# Design review: a nanobody against a GOLD domain-containing protein

The surface covered by the binder is mostly the exposed face of several β-strands, rich in aromatic side chains and glycine, with a few loop residues at its rim. It belongs to the target, a GOLD domain-containing protein from Caldisphaera sp.; the sequence used may be one domain of it. The binder is a nanobody, a single antibody domain whose three CDR loops usually do most of the gripping.

Target sequence: MGGIYYYFSNQFHKVTLFSSKVIVNWPLNYGDVLLINFTIPNSSKYAYVTGSYISSNNVICNILNQNQYELLIKNFTEFVKSKDYVWSSGNSKGFGLFVKLPPGKYYIIFYNNNTNTQDELSVLNDITLYYK

Starting binder sequence: QVQLVESGGGLVQAGGSLRLSCAASGFTFSSNDYHWYRQAPGKEREWVAAITSRKGSTHYADSVKGRFTISRDNAKNTVYLQMNSLKPEDTAVYYCNVLIPGDTPDEGQYWGQGTQVTVSS

The two are predicted to dock like this:
Amino acid sequence: MGGIYYYFSNQFHKVTLFSSKVIVNWPLNYGDVLLINFTIPNSSKYAYVTGSYISSNNVICNILNQNQYELLIKNFTEFVKSKDYVWSSGNSKGFGLFVKLPPGKYYIIFYNNNTNTQDELSVLNDITLYYK
Amino acid sequence: QVQLVESGGGLVQAGGSLRLSCAASGFTFSSNDYHWYRQAPGKEREWVAAITSRKGSTHYADSVKGRFTISRDNAKNTVYLQMNSLKPEDTAVYYCNVLIPGDTPDEGQYWGQGTQVTVSS
């Protein structure tokens, strides 16, 4: 058996980002925005985030880069008006995502800017980062 | 090879009904969750409904709740969308979707070709 095989070194690393049911409150507390951050290493050749969820009321899911996240924490109202994001589900009670991403630092947020209601958000498939 | 094939679209008058089918092949059908989306001309793709594998629970966008029913037949590897009380705003191409997470770049999100639904007033 000659040769060195590095085929298995090309398998994706898998990172579960979000796997639980949560109650999300709006709009009186911006700190209740569900926020998940992650980093794709600069050495990565291919990366994506995948998963699916449902919510008891409409929510917006966005993936943000660092600059977009900084706007969010500085001025939530301006962030929402800007429509500046890497990816968005739009306003929906459910969504399945598969989003290819270059290396960098990212944030996944869930919010509802239109109601003073609680949302129960549940995954159908865990929100998961794959990269290699 | 993962494949989803939608059928059952067509032209129908407002108030009418259609049943869409999504035939799946190339993977284990029963272990996955399925979604329906739709896209009208000039609009972004909109999520419509989902059905889960484990509990068989069903979930709907507000715009279709009470009018549309998602279901599955594991023996036929098929997902259905029964659309009742159709409105002109339901006019769109309807897409079946599955997410199959795995260890390869080809695993992930799969779509059918879509089936056109046109609802005349």

Numbering was sequential along each chain, not an antibody scheme. Structures and outcomes alike were computed, not measured: each variant was judged on its modelled complex and how well the interface scored. Whether any design really binds is unknown.

On the target, the strands presented Tyr46, Tyr48, Thr50, Ser52, Leu124, Tyr130 and the stretch Gly94 to Phe98, while Gln11, Phe12 and Lys93 sat in loops. In the starting model, binder framework residues held one side: Tyr37 lay against target Phe95 and hydrogen-bonded to the backbone of Gly96, Trp47 covered Lys93, Gly94 and Phe95, and Asp62 formed a salt bridge with Lys93. Binder Lys65 placed a second positive charge near that lysine. In CDR3, Leu99 met Gly51 and Gly96, Pro105 met Phe12 and Tyr46, and Gln109 met Phe98.

## 1. p.Asp33Glu and p.Pro101Ser

Asp33, in CDR1, made only slight contact with target Leu124 and Asn125. Pro101, in CDR3, grazed Tyr130. With both edits, the variant came out far ahead of the starting design in the prediction and became the running best. Glu33 hydrogen-bonded to Ser52, and Ser101 sat firmly against Tyr130. Nearby, binder His59 gained Leu124, and the backbone of Gly102 hydrogen-bonded to Tyr48. Glutamate's extra length may have helped it reach Ser52, but the two edits were not separated.

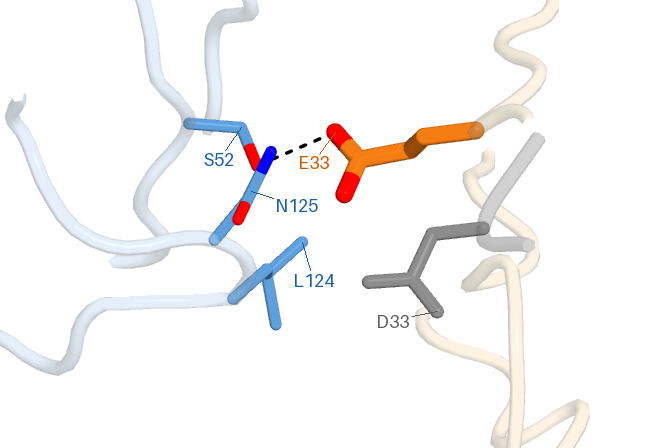
Close-up of p.Asp33Glu, with the old side chain gray, the new one orange, and target residues Ser52, Leu124 and Asn125 blue. Only one of the repeated predictions is pictured each time, with dashes for its possible hydrogen bonds; only those that persist from model to model count as bonds in the text.

## 2. p.Leu99Gly, p.Gly102Glu and p.Gly108Ile

All three positions lie in CDR3. Leu99 rested on target Gly96 and Leu97, Gly102 gave its backbone hydrogen bond to Tyr48, and Gly108 lightly touched Phe98. Against the running best, this variant was far inferior by the score and was not carried forward. The model gave no reliable placement for the new residues, so their contacts cannot be read. Glycine at 99 removed a nonpolar side chain from a nonpolar patch, a plausible part of the loss.

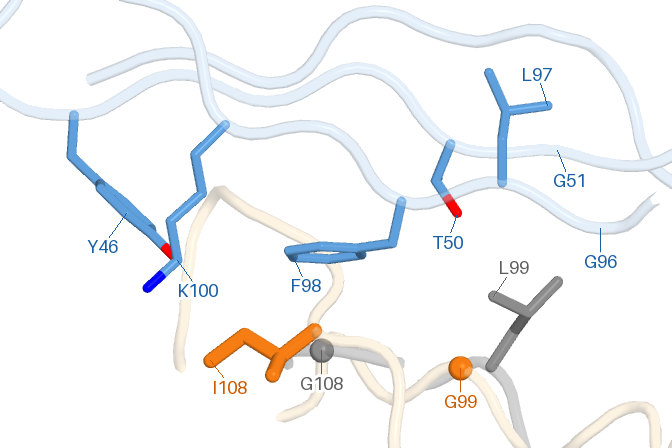
Close-up of p.Leu99Gly and p.Gly108Ile, laid onto the earlier design's pose, near target Gly96, Leu97 and Phe98.

## 3. p.His59Tyr, p.Leu99Tyr and p.Gly102Lys

His59, in CDR2, touched target Ile54 and Leu124. Leu99 and Gly102 had the same roles as before, against Gly96 and Leu97 and at Tyr48. In the prediction the variant came out far behind, leaving the running best unchanged. Again the interface was not modelled with confidence. Tyrosine is much bulkier than leucine and may not have suited the space at 99, though any of the three edits could have been responsible.

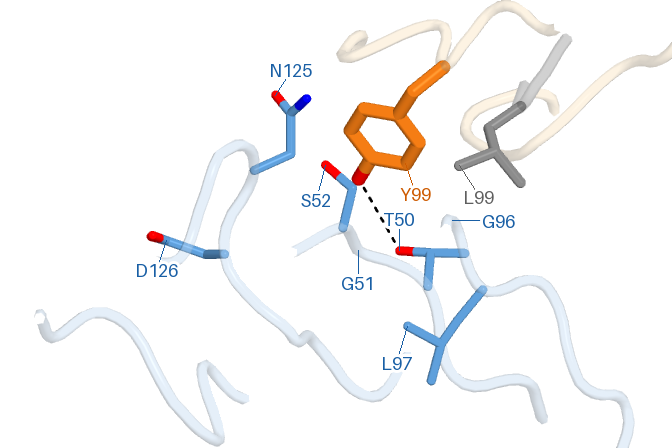
Close-up of p.Leu99Tyr, with target residues including Gly51, Gly96, Leu97 and Asn125.

## 4. p.Asp103Asn and p.Glu107Phe

Asp103 skimmed target Gln11 and Phe12. Glu107 hydrogen-bonded to Tyr46 and also lay against Tyr48 and Phe98. By the score this variant was level with the running best, which therefore kept Asp103 and Glu107. Asn103 settled on Gln11 and hydrogen-bonded to the backbone of Phe12, while Phe107 met Phe12, Tyr46 and Tyr48. New aromatic contact may have offset the hydrogen bond lost at 107.

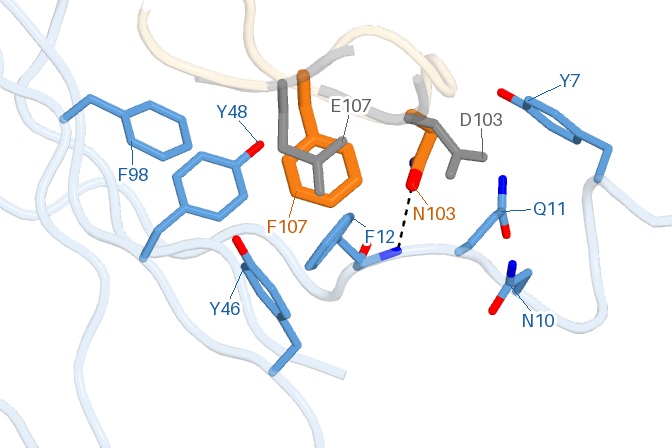
Close-up of p.Glu107Phe and p.Asp103Asn, with target residues including Gln11, Phe12, Tyr46 and Tyr48.

## 5. p.Ala50Tyr and p.Ser101Arg

Ala50, in CDR2, just reached target Leu124, and Ser101 rested on Tyr130. The pair was inferior by the score to the running best, and neither edit was kept. Yet Tyr50 lay against Leu124, and Arg101 formed hydrogen bonds to Asn125, Thr128 and the backbones of Thr50 and Asp126. Binder Asp62, meanwhile, lost its packing against Lys93. The longer list of contacts does not explain the poorer result.

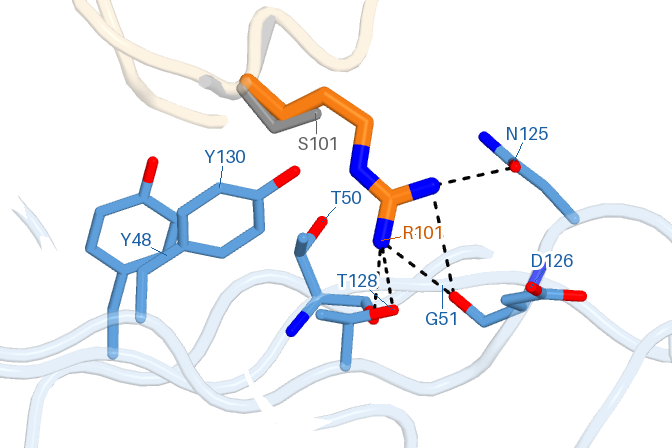
Close-up of p.Ser101Arg, with target residues including Thr50, Asn125, Asp126, Thr128 and Tyr130.

## 6. p.Ser101Leu, p.Gly108Trp and p.Gln109Ser

Ser101 touched target Tyr130, and Gly108 brushed Phe98. Gln109 lay on Phe98 and hydrogen-bonded to the backbone of Gly96. This variant finished far behind the running best in the prediction and was set aside. None of the new side chains could be placed reliably. Tryptophan in place of glycine added a great deal of bulk, which may have disturbed the loop, but the combination hides each edit's share.

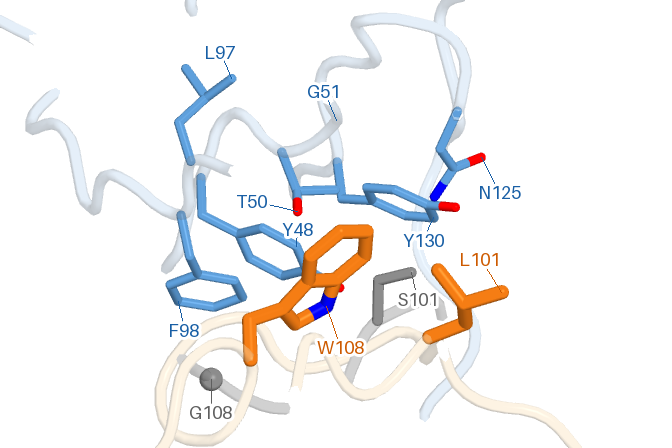
Close-up of p.Gly108Trp and p.Ser101Leu, laid onto the earlier design's pose, near target Tyr48, Phe98 and Tyr130.

## 7. p.Glu33Arg, p.Leu99Asp and p.Ser101Thr

Glu33 held its hydrogen bond to target Ser52, Leu99 covered Gly96 and Leu97, and Ser101 contacted Tyr130. Far inferior by the score, the variant did not displace the running best, and its interface had no dependable model. Aspartate at 99 put a negative charge where a nonpolar side chain had been, a likely cost. The reversed charge at 33 and the change at 101 remain unresolved.

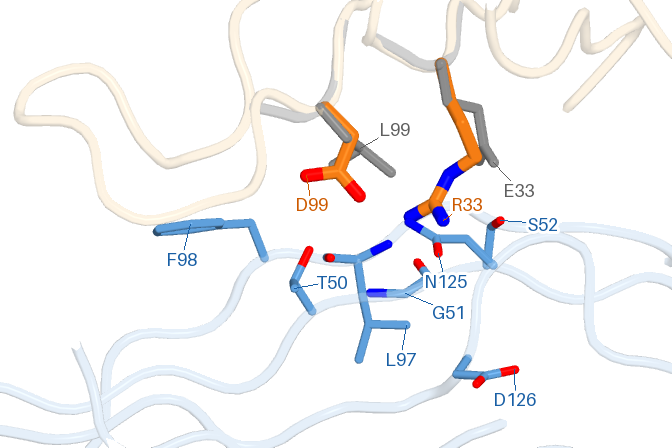
Close-up of p.Leu99Asp and p.Glu33Arg, laid onto the earlier design's pose, near target Ser52, Leu97 and Asn125.

## 8. p.His35Asn, p.Ser101Asp and p.Gly102Asn

His35, in CDR1, had marginal contact with target Ser52, Phe95 and Gly96. Ser101 sat on Tyr130, and Gly102 supplied its backbone hydrogen bond to Tyr48. The result was far behind the running best in the prediction, so all three original residues stayed. The pose was too uncertain to show what replaced those contacts. Aspartate's charge may have suited the neighborhood of Tyr130 poorly, but this trial cannot isolate it.

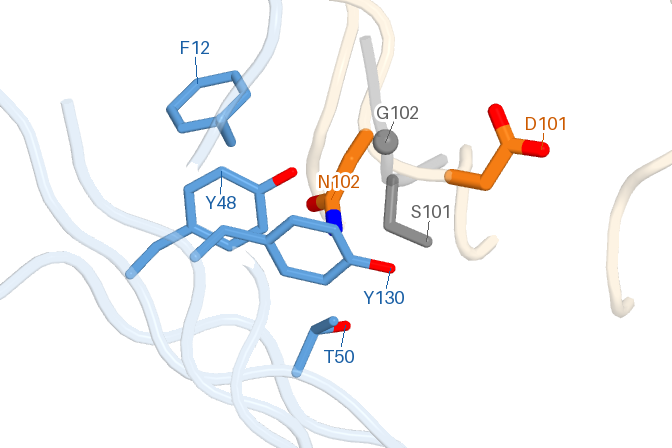
Close-up of p.Ser101Asp and p.Gly102Asn, laid onto the earlier design's pose, near target Phe12, Tyr48, Thr50 and Tyr130.

## 9. p.Lys55Gly, p.Leu99Ile and p.Glu107Phe

Lys55, in CDR2, had no steady target contact. Leu99 lay on target Gly96 and Leu97, and Glu107 engaged Tyr46, Tyr48 and Phe98. Together these edits came out ahead in the prediction, and the variant became the running best. Ile99 kept its two neighbors and added Phe98. Phe107 met Phe12, Tyr46, Tyr48 and Phe98, while Ser101 gained Tyr48. Gln109 lost its hydrogen bond to Gly96. Added nonpolar and aromatic contact is a reasonable explanation, with credit shared among the edits.

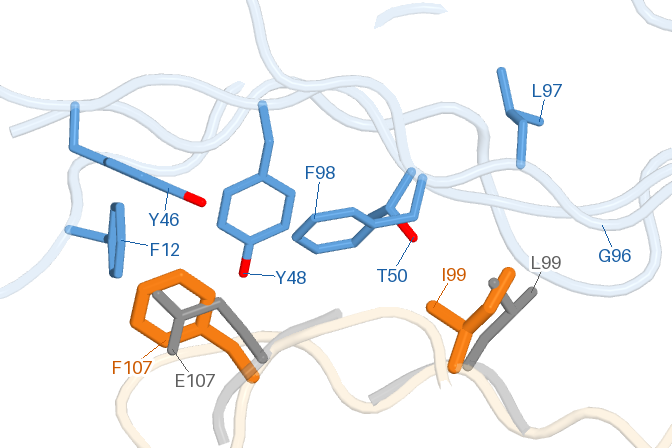
Close-up of p.Leu99Ile and p.Glu107Phe, with target residues including Phe12, Tyr46, Tyr48, Leu97 and Phe98.

## 10. p.Gly102Glu, p.Gly108Tyr and p.Gln109Arg

Gly102 still hydrogen-bonded to target Tyr48 through its backbone. Gly108 barely met Phe98, and Gln109 lay against that same phenylalanine. Measured against the running best, the variant was far inferior by the score and was dropped. No trustworthy contacts emerged. Three larger side chains, two of them charged, entered one stretch of loop, and crowding is a possible reason.

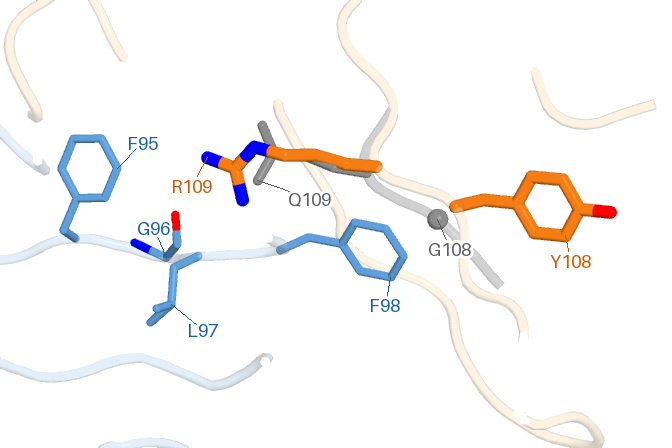
Close-up of p.Gln109Arg and p.Gly108Tyr, laid onto the earlier design's pose, near target Phe95, Gly96, Leu97 and Phe98.

## 11. p.Asp103Gly and p.Phe107Tyr

Asp103 now touched target Gln11 and hydrogen-bonded to the backbone of Phe12. Phe107 rested among Phe12, Tyr46, Tyr48 and Phe98. This variant came out behind in the prediction, so the running best kept both residues. Gly103 only grazed Ser9, whereas Tyr107 retained all four aromatic neighbors. The visible loss was at 103, where glycine has no side chain to hydrogen-bond, but the contacts do not settle which edit mattered.

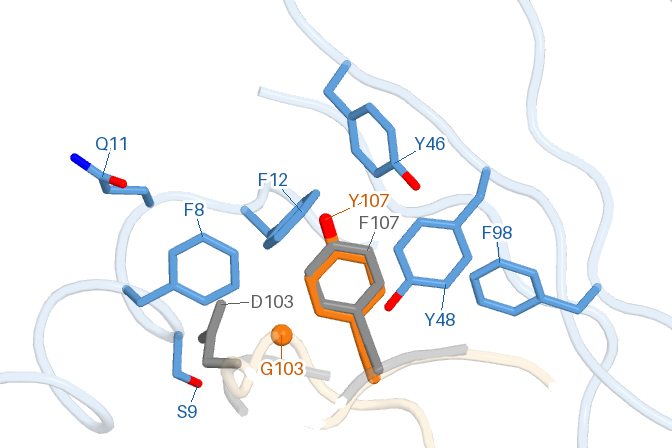
Close-up of p.Phe107Tyr and p.Asp103Gly, with target residues including Ser9, Gln11, Phe12, Tyr46 and Tyr48.

## 12. p.Ile99Val and p.Ser101Tyr

Ile99 covered target Gly96, Leu97 and Phe98, and Ser101 touched Tyr48 and Tyr130. The pair was far inferior by the score to the running best and went no further. Val99 retained only Phe98. Tyr101 moved to Thr50 and a hydrogen bond with Asn125, and Asp103 lost Gln11. Valine is smaller than isoleucine, which may explain the thinner contact at 99; tyrosine's part is unknown.

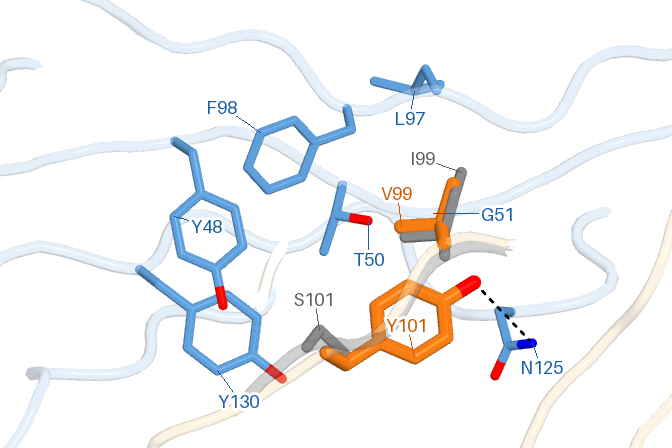
Close-up of p.Ser101Tyr and p.Ile99Val, with target residues including Tyr48, Thr50, Phe98, Asn125 and Tyr130.

## 13. p.Ser101Ala, p.Gly102Ser and p.Phe107Asn

Ser101 contacted target Tyr48 and Tyr130, the Gly102 backbone hydrogen-bonded to Tyr48, and Phe107 filled the aromatic cluster around Phe12 and Tyr46. In the prediction the variant fell behind the running best and was not adopted. Ala101 shifted to Thr50, and Ser102 hardly met Tyr48. Asn107 hydrogen-bonded to Tyr48 but kept only Phe98 as a packing partner. Asp103 lost both its contacts. Replacing an aromatic ring with a small polar group probably weakened the cluster, though three edits changed together.

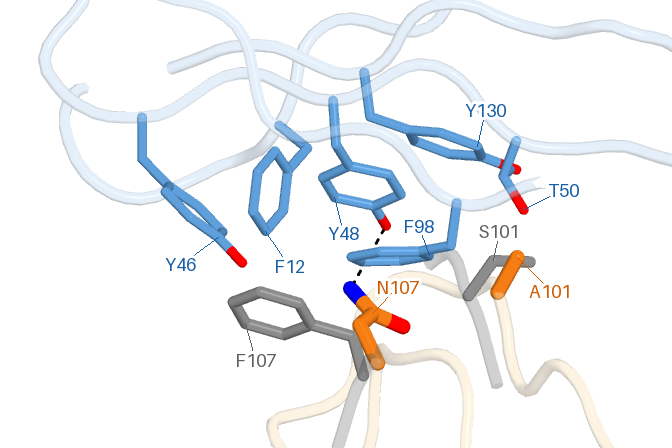
Close-up of p.Phe107Asn and p.Ser101Ala, with target residues including Phe12, Tyr46, Tyr48, Thr50 and Tyr130.

## 14. p.Ile99Leu

Ile99 lay on target Gly96, Leu97 and Phe98, and this time it alone was changed. The variant was inferior by the score, so isoleucine stayed in the running best. Leu99 kept Gly96 and Leu97 but lost Phe98. Ser101 also lost Tyr48, and Asp103 lost its hydrogen bond to the backbone of Phe12. Since the two side chains are similarly nonpolar and equal in atom count, shape is the likelier reason.

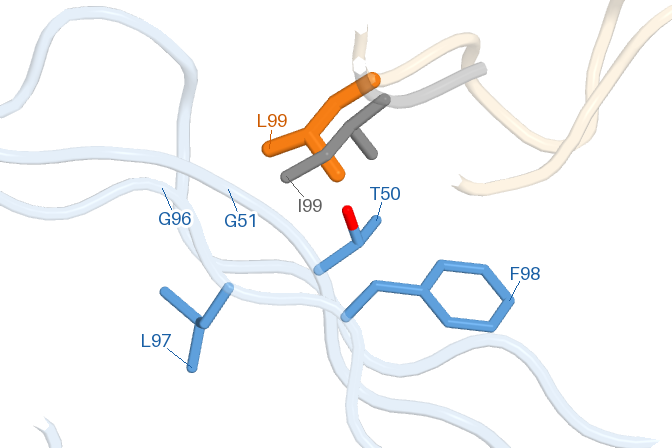
Close-up of p.Ile99Leu, with target residues Thr50, Gly51, Gly96, Leu97 and Phe98.

## 15. p.Ser53Ala and p.Asp103Asn

Ser53, in CDR2, had no steady target contact. Asp103 touched target Gln11 and hydrogen-bonded to the backbone of Phe12. This variant was superior by the score and replaced the running best. Neither Ala53 nor Asn103 showed a steady contact in its model, so the contacts do not explain the gain, nor do they show which edit supplied it.

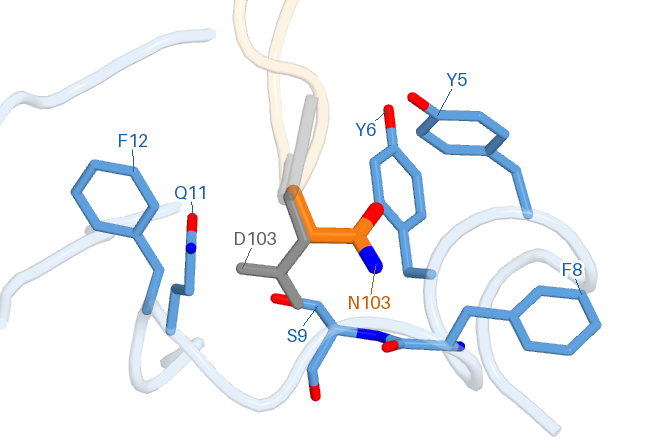
Close-up of p.Asp103Asn, with target residues including Tyr5, Ser9, Gln11 and Phe12.

## 16. p.Ser101Gly and p.Asn103Met

Ser101 now rested on target Tyr48, Thr50 and Tyr130, while Asn103 had no steady partner. The variant came out far behind in the prediction, and the running best retained both residues. Gly101 only brushed Tyr48, Met103 lay on Tyr5, and Glu33 lost Leu124. Removing the serine side chain probably cost contact, but methionine's effect cannot be separated.

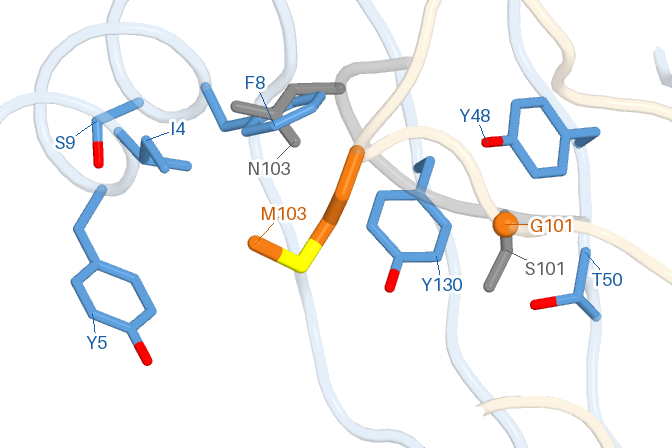
Close-up of p.Asn103Met and p.Ser101Gly, with target residues including Tyr5, Tyr48, Thr50 and Tyr130.

## 17. p.Tyr34Met

Tyr34, in CDR1, had no steady contact with the target. Changed alone, it gave a variant that was superior by the score to the running best and was carried forward. Met34 made no steady contact either. The gain therefore belongs to this edit, but the contacts offer no reason for it.

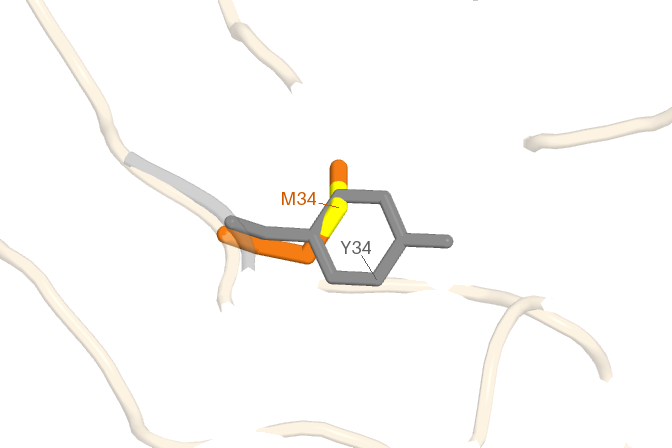
Close-up of p.Tyr34Met, where no target residue is close enough to be drawn.

## The overall best design

The last variant was the overall best, far ahead of the starting design in the prediction. It combined p.Asp33Glu, p.Tyr34Met, p.Ser53Ala, p.Lys55Gly, p.Leu99Ile, p.Pro101Ser, p.Asp103Asn and p.Glu107Phe. In its confident model, Asn103 again met target Gln11 and Phe12, with a hydrogen bond to the latter's backbone.

Final binder sequence: QVQLVESGGGLVQAGGSLRLSCAASGFTFSSNEMHWYRQAPGKEREWVAAITARGGSTHYADSVKGRFTISRDNAKNTVYLQMNSLKPEDTAVYYCNVIISGNTPDFGQYWGQGTQVTVSS

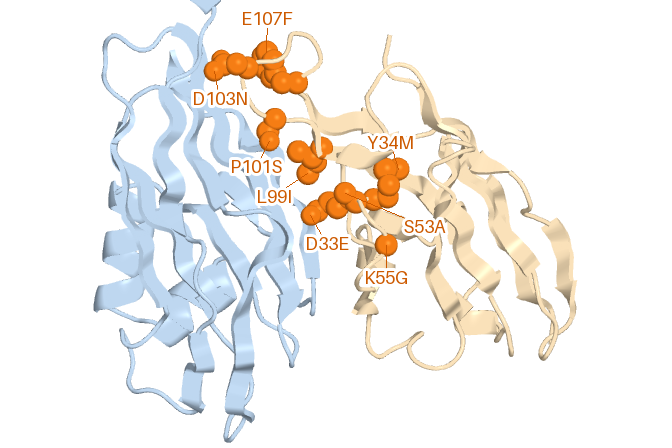
The whole final complex, with the target pale blue, the binder pale orange, and side chains that differ from the start shown as orange spheres.

## What this target wants from a binder

The predictions favored a nonpolar, well-shaped side chain at binder position 99, facing target Gly96, Leu97 and Phe98. Isoleucine did best. Leucine was behind on its own, while valine, glycine, tyrosine and aspartate appeared only in losing combinations. At 107 they favored phenylalanine among Phe12, Tyr46, Tyr48 and Phe98; tyrosine kept those contacts, but its paired variant lost.

Serine at 101 suited the area around Tyr48, Thr50 and Tyr130. Larger, charged and smaller replacements all fell behind, though always alongside other edits. Glycine is the safer choice at 102, whose backbone reached Tyr48, and at 108, beside Phe98; every substitution there was in a losing group. Position 103 accepted aspartate or asparagine, while glycine and methionine featured only in losing pairs.

Glutamate at 33 paired well with Ser52, and arginine there was part of a losing trio. His35, His59 and Gln109 are also best left alone until tested singly. Framework residues Tyr37, Trp47 and Asp62 held Phe95, Gly96 and Lys93 throughout the starting and final models but were never varied, so their importance is inferred. Added positive charge near Lys93 would be a sensible thing to avoid, since Lys65 already sits close by. Finally, Tyr34 showed that a residue without target contact can still shift the prediction, so contact counts alone are a poor guide.